Reshaping a minibinder against a CesT family chaperone

The target is a CesT family type III secretion system chaperone from Lacisediminimonas, possibly a single domain of it. Its binding site spans a sheet face, an edge strand, and neighboring helical and loop residues.

Target sequence: MSWIEQSIKQFGRSVGISSLAFDGDGALRLGTGSGGTIELHHQHELSPPALLIIVSELVGFNRAARLRAALRLADFRQQAVSPLHVALDGDQLVLATRMDERAFSHPALESVLDQLDRLHLHIAERG

Starting 91-residue binder: DEYASLFDFLFRIFSDGDDNDLIALSLTFKNNGKDRQLIIEFLNDDDDDDDIEARLTLWDPDSDEPLTEDVTAKNREELADAIDRLIERFN

The binder's first helix lies across the sheet, its first strand pairs with target residues Val86 to Leu88, and later segments meet target Phe76. All structures and changes in binding here are computed, not measured. Mutations are always in the binder, and each mutant is compared with the baseline, the best design so far.

What does F9Y+L22A+Q37N+P61R do, given that Phe9 touches target Gln43, Leu22's backbone hydrogen-bonds to target Asp89, and Gln37 and Pro61 meet target Phe76?

Prediction: Binding weakens greatly. Tyr9 gains a hydrogen bond to target His41, and Asn37 and Arg61 still reach Phe76, but Ala22 loses the Asp89 bond, perhaps loosening the strand pairing.

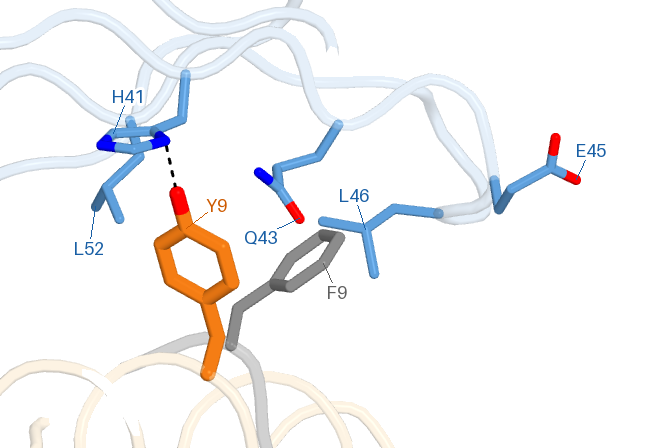
F9Y near target His41, Gln43 and Leu52, with the old side chain gray, the new one orange and target residues blue. Throughout, dashed lines are the polar contacts of just the one model drawn; only those that persist from model to model count as bonds in the text.

And F9N+D19N+D21Q+T28I? Phe9 meets target Gln43, Asp19 has no stable partner, and Asp21 and Thr28 hydrogen-bond to the target backbone, at Gly90 and at Ala74 and Leu84 respectively.

Prediction: The mutant scores far below the baseline and cannot be placed reliably. Isoleucine lacks threonine's hydrogen-bonding hydroxyl, one possible cause among several.

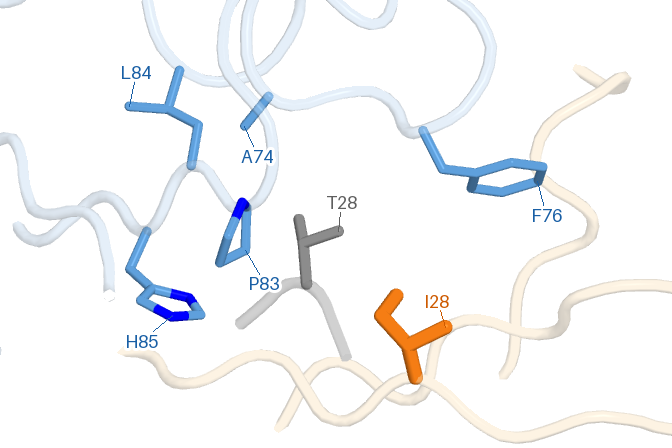
T28I, overlaid on the earlier pose, near target Ala74, Leu84 and His85.

How does S26A+L27I+Q37M+D60I fare? Ser26 pairs with target Val86, Leu27 grazes target His85, Gln37 contacts target Phe76, and Asp60 skims it.

Prediction: The modelled interaction is about unchanged. Ala26 keeps the pairing, which needs only backbone atoms, and Met37 extends to target Ala74 and Asp75 without evident benefit.

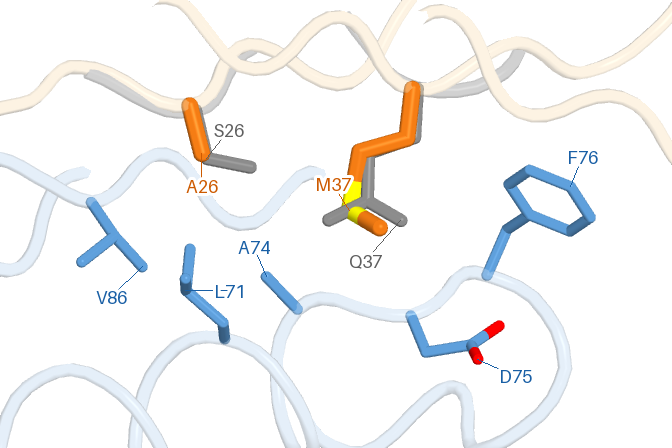
Q37M and S26A near target Ala74, Phe76 and Val86.

What about E2R+L10M+I13A+L27F? Glu2 forms a salt bridge with target Arg98, Leu10, Ile13 and Leu27 lying respectively against target Leu52 and His85, against His41, and just beside His85.

Prediction: Predicted affinity is lower. Met10 keeps its partners and Phe27 presses on His85, but Arg2 and Ala13 lose theirs. Reversing a complementary charge and shortening a packing side chain probably both cost something.

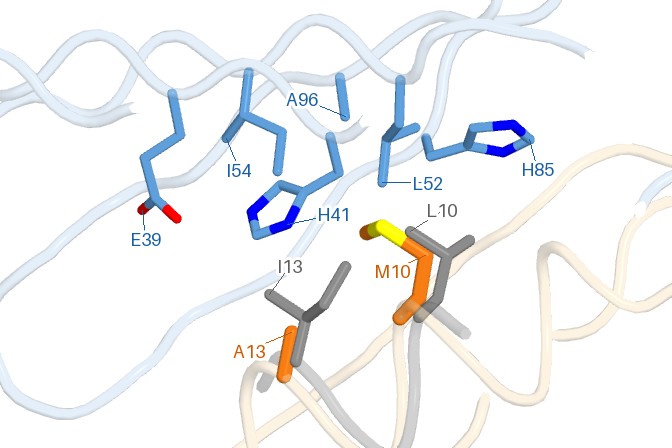
L10M and I13A near target His41, Leu52 and His85.

What follows from L10F+A24E+L27Q, where Leu10 touches target Leu52 and His85, Ala24 rests on target Leu67, and Leu27 brushes His85?

Prediction: The mutant comes out far behind, with no dependable binding position. A charge facing nonpolar Leu67 may be costly, though nothing isolates it.

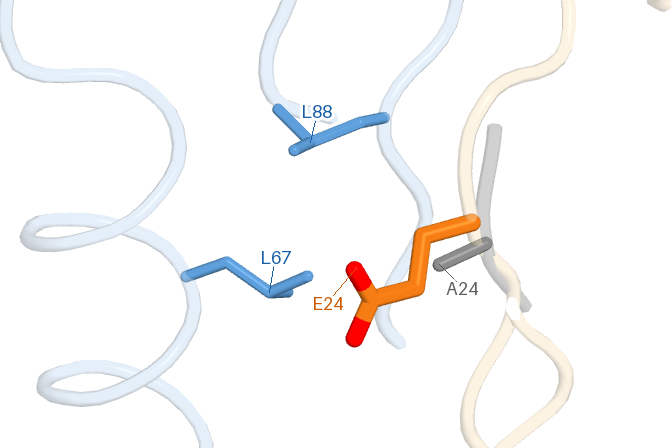
A24E near target Leu67 and Leu88.

How does D21E+A24I+L25F+L27F compare? In order, the original residues bond to target Gly90, touch Leu67, touch Ala87 and graze His85.

Prediction: Modelled binding is much weaker, and the complex is uncertain. Enlarging three strand residues together may crowd the interface or the binder's own core.

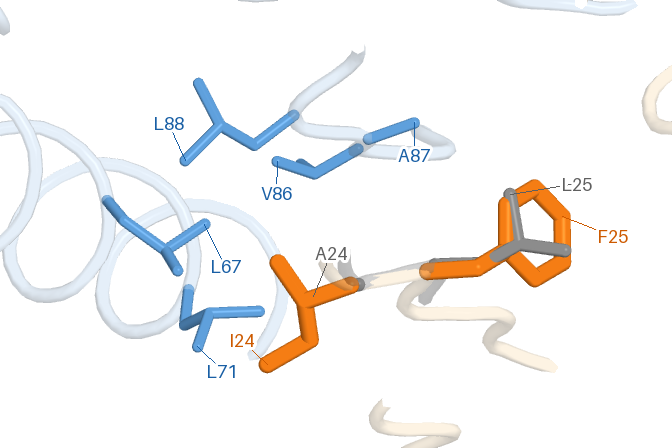
A24I and L25F near target Leu67, Ala87 and Leu88.

What happens with S5P+I23L+L27Q? Ser5 skims target Leu46, Ile23 pairs with and leans on target Leu88, and Leu27 borders target His85.

Prediction: It scores far lower and finds no settled pose. Proline could disturb the first helix, and position 27 again loses its nonpolar side chain.

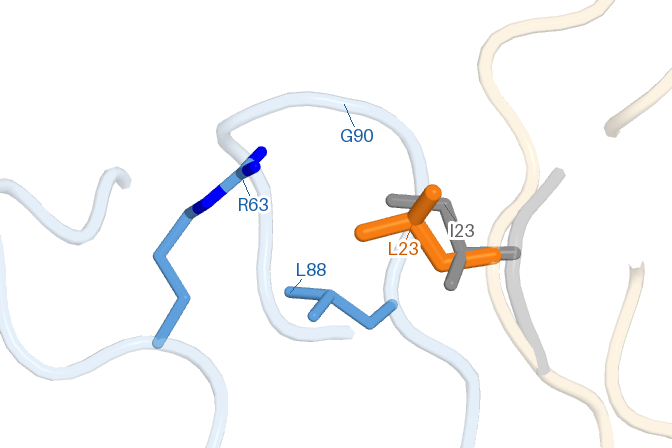
I23L near target Arg63, Leu88 and Gly90.

And F14N+D35R, when Phe14 covers target Ala87 and Val94 and Asp35 only just reaches target Phe76?

Prediction: Predicted affinity falls sharply, leaving the pose in doubt. Polar asparagine seems a poor match for that nonpolar patch, although Arg35 may contribute.

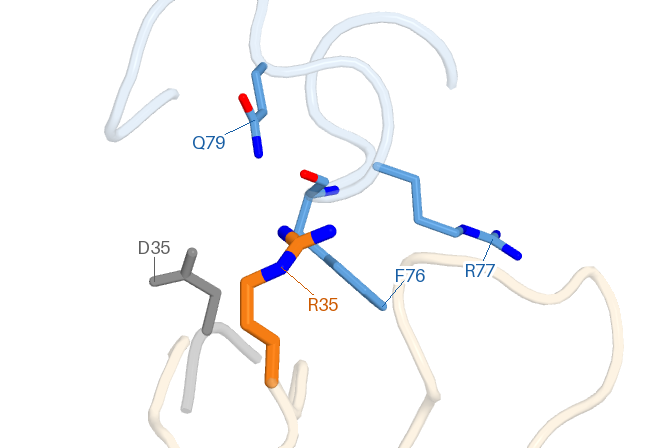
D35R, overlaid on the earlier pose, near target Phe76, Arg77 and Gln79.

What does I13Y+L22F+W59F change? Ile13 contacts target His41, Leu22's backbone bonds to target Asp89, and Trp59 sits against target Phe76.

Prediction: The modelled interaction gets weaker. Tyr13 adds a hydrogen bond to target Glu39 and Phe59 retains Phe76, but the Asp89 bond disappears. As with Ala22, that loss may outweigh the gains.

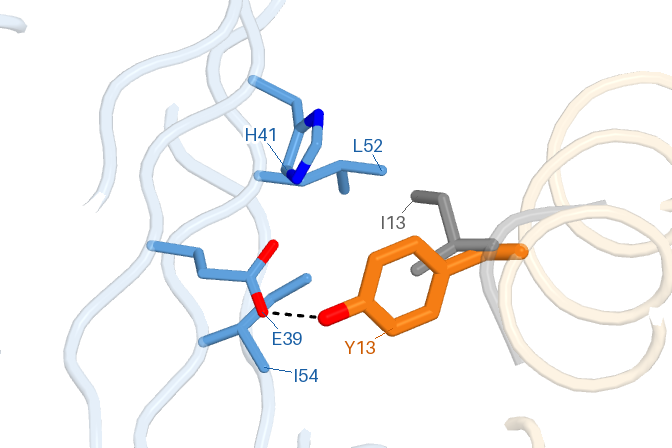
I13Y near target Glu39 and His41.

Where does D21E+L27K+D60S land? Asp21 pairs with target Gly90, while Leu27 and Asp60 lightly touch target His85 and Phe76, respectively.

Prediction: It lands far below the baseline, without a trustworthy pose. Every polar replacement of Leu27 has accompanied such a result, suggesting a structural role.

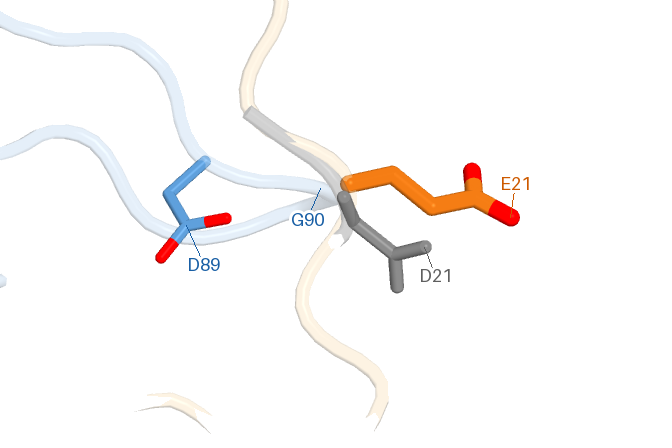
D21E near target Asp89 and Gly90.

What of L10M+D21E+A24N? Leu10 meets target Leu52 and His85, Asp21 bonds to target Gly90, and Ala24 faces target Leu67.

Prediction: This combination is predicted to weaken binding greatly, and its placement is unreliable. Like glutamate, Asn24 would put a polar group against a leucine, a plausible penalty.

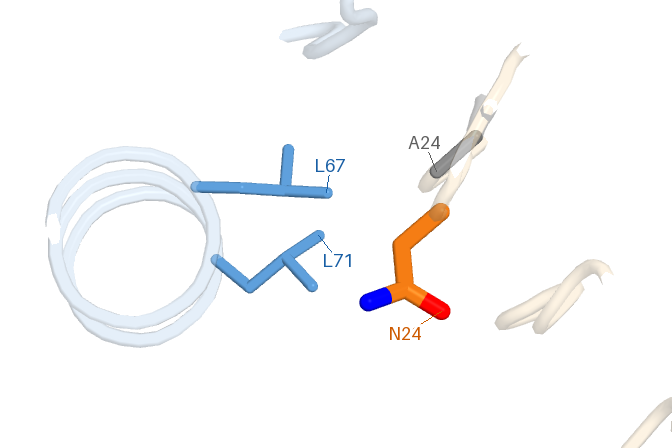
A24N near target Leu67 and Leu71.

How does R12D+T28N+L43D do? Arg12 and Leu43 make no lasting target contact, while Thr28 hydrogen-bonds to target Ala74, Leu84 and His85.

Prediction: It comes out ahead and becomes the baseline. Asn28 preserves those bonds, and binder Gln37 gains one to the backbone of target Phe76. Asparagine's amide probably suits the exposed backbone here, though both aspartates, still without partners, could help indirectly.

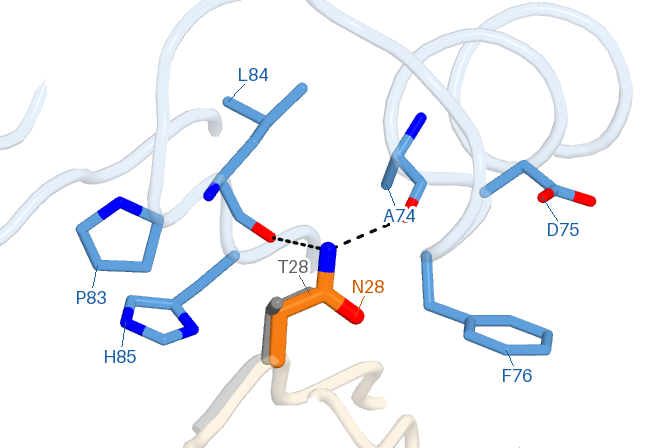
T28N near target Ala74, Phe76, Leu84 and His85.

What does D21H+S26L bring, where Asp21 and Ser26 pair through their backbones with target Gly90 and Val86?

Prediction: The mutant scores far below the baseline. Both pairings survive and Leu26 reaches target Leu71, but the binder shifts: Ala24 leaves target Leu67, and Asn28 loses its bonds to target Ala74 and His85. Leucine may be too bulky where serine and alanine fit.

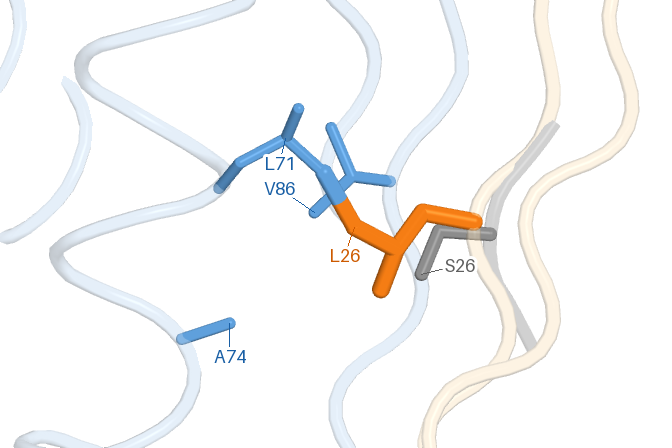
S26L near target Leu71, Ala74 and Val86.

And D21E+I23E+A24V+D35Q? Asp21 pairs with target Gly90, Ile23 and Ala24 with target Leu88; Ala24 also touches target Leu67, and Asp35 grazes target Phe76.

Prediction: Predicted affinity is higher, making this the baseline. Glu23 forms a salt bridge with target Arg63, Val24 keeps Leu67, Glu21 settles against Gly90, and Gln35 against Phe76, although Leu10 leaves target Leu52. The charge pair and strand-favoring valine are plausible contributors. D21E's earlier poor showings probably reflect its companion mutations.

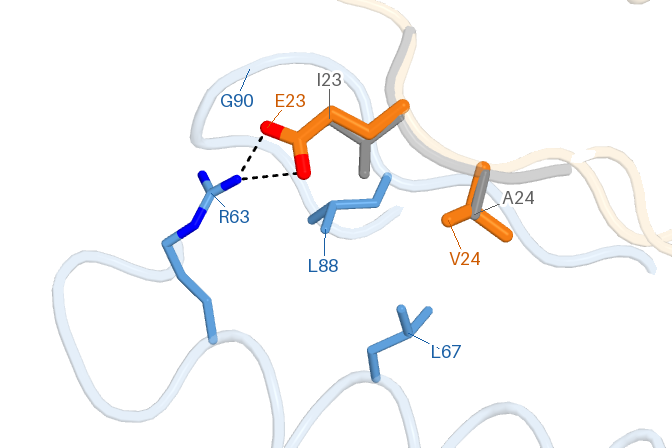
A24V and I23E near target Arg63, Leu67 and Leu88.

How does E2Q+L6M+I13V+F14Y perform? On the target, Glu2 bridges to Arg98, Leu6 touches Leu52 and His85, Ile13 meets His41, and Phe14 covers Ala87 and Val94.

Prediction: The modelled interaction gets much weaker. Gln2 keeps only a hydrogen bond to Arg98, Met6 and Val13 still pack, and Tyr14 trades Ala87 for target Ile54 and Asp89. Binder Asn28 loses its hold on target Ala74, Phe76 and Gln79. That and the missing salt bridge may explain the drop.

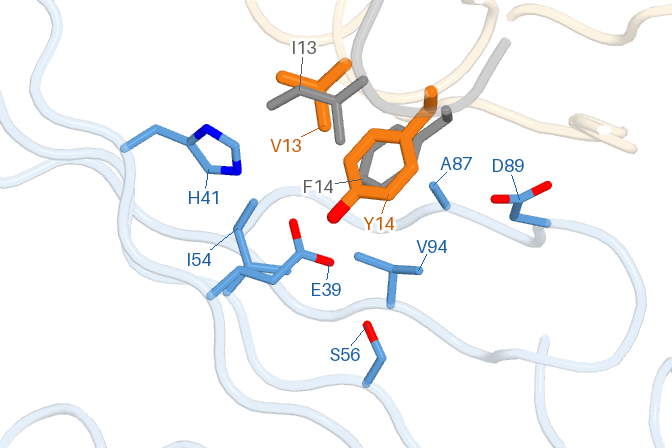
F14Y and I13V near target His41, Ile54, Asp89 and Val94.

What results from F9I+F14L, with Phe9 now against target His41, Gln43 and Leu52, and Phe14 over target Ala87 and Val94?

Prediction: The pair is predicted to strengthen binding and becomes the baseline. Ile9 contacts target Gln43, Leu46 and Leu52, while Leu14 keeps Val94. Binder Leu10 regains Leu52, and Leu27 rests on target His85. Smaller nonpolar side chains may let the helix seat more snugly.

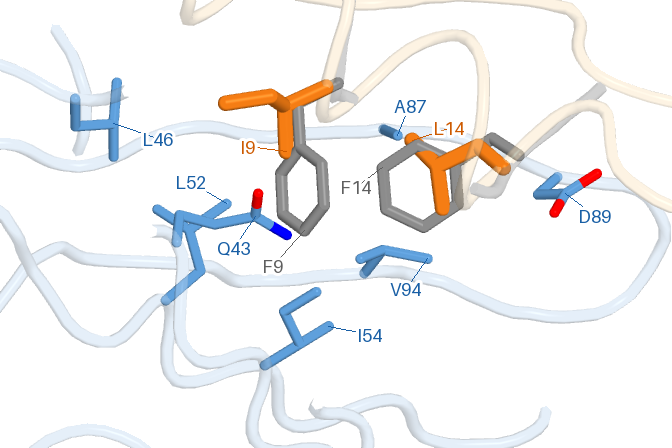
F9I and F14L near target Gln43, Leu46, Leu52 and Val94.

This last mutant is the best overall, far ahead of the start in the prediction and with a confidently modelled interface. It carries R12D+T28N+L43D, D21E+I23E+A24V+D35Q and F9I+F14L.

Final sequence: DEYASLFDILFDILSDGDDNELEVLSLNFKNNGKQRQLIIEFDNDDDDDDDIEARLTLWDPDSDEPLTEDVTAKNREELADAIDRLIERFN

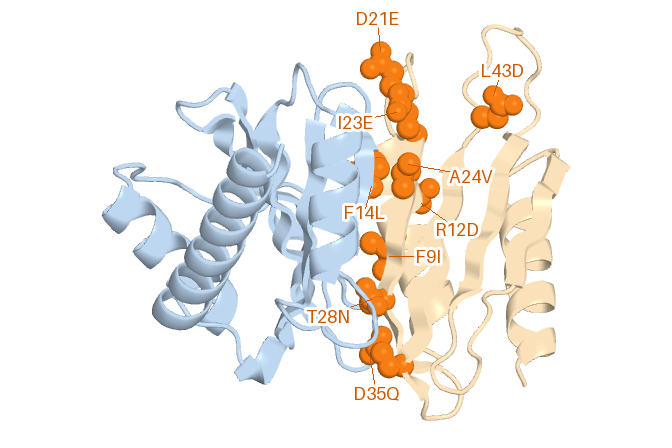
The final complex, with the target pale blue, the binder pale orange and side chains changed from the start as orange spheres.

What does this target want? The predictions favor a binder strand, positions 21 to 28, hydrogen-bonded along target Leu84 to Gly90, with leucine at 22 and 27, valine at 24, a small residue at 26 and asparagine at 28. They favor aliphatic helix residues at 6, 9, 10, 13 and 14 over the sheet, glutamates at 2 and 23 opposite target Arg98 and Arg63, and Gln35, Gln37, Trp59 and Pro61 around target Phe76.

They disfavor polar side chains at 9, 14, 24 and 27, bulk at 26, and losing the negative charge at 2. Since mutations always came in groups, each single-position preference remains an inference.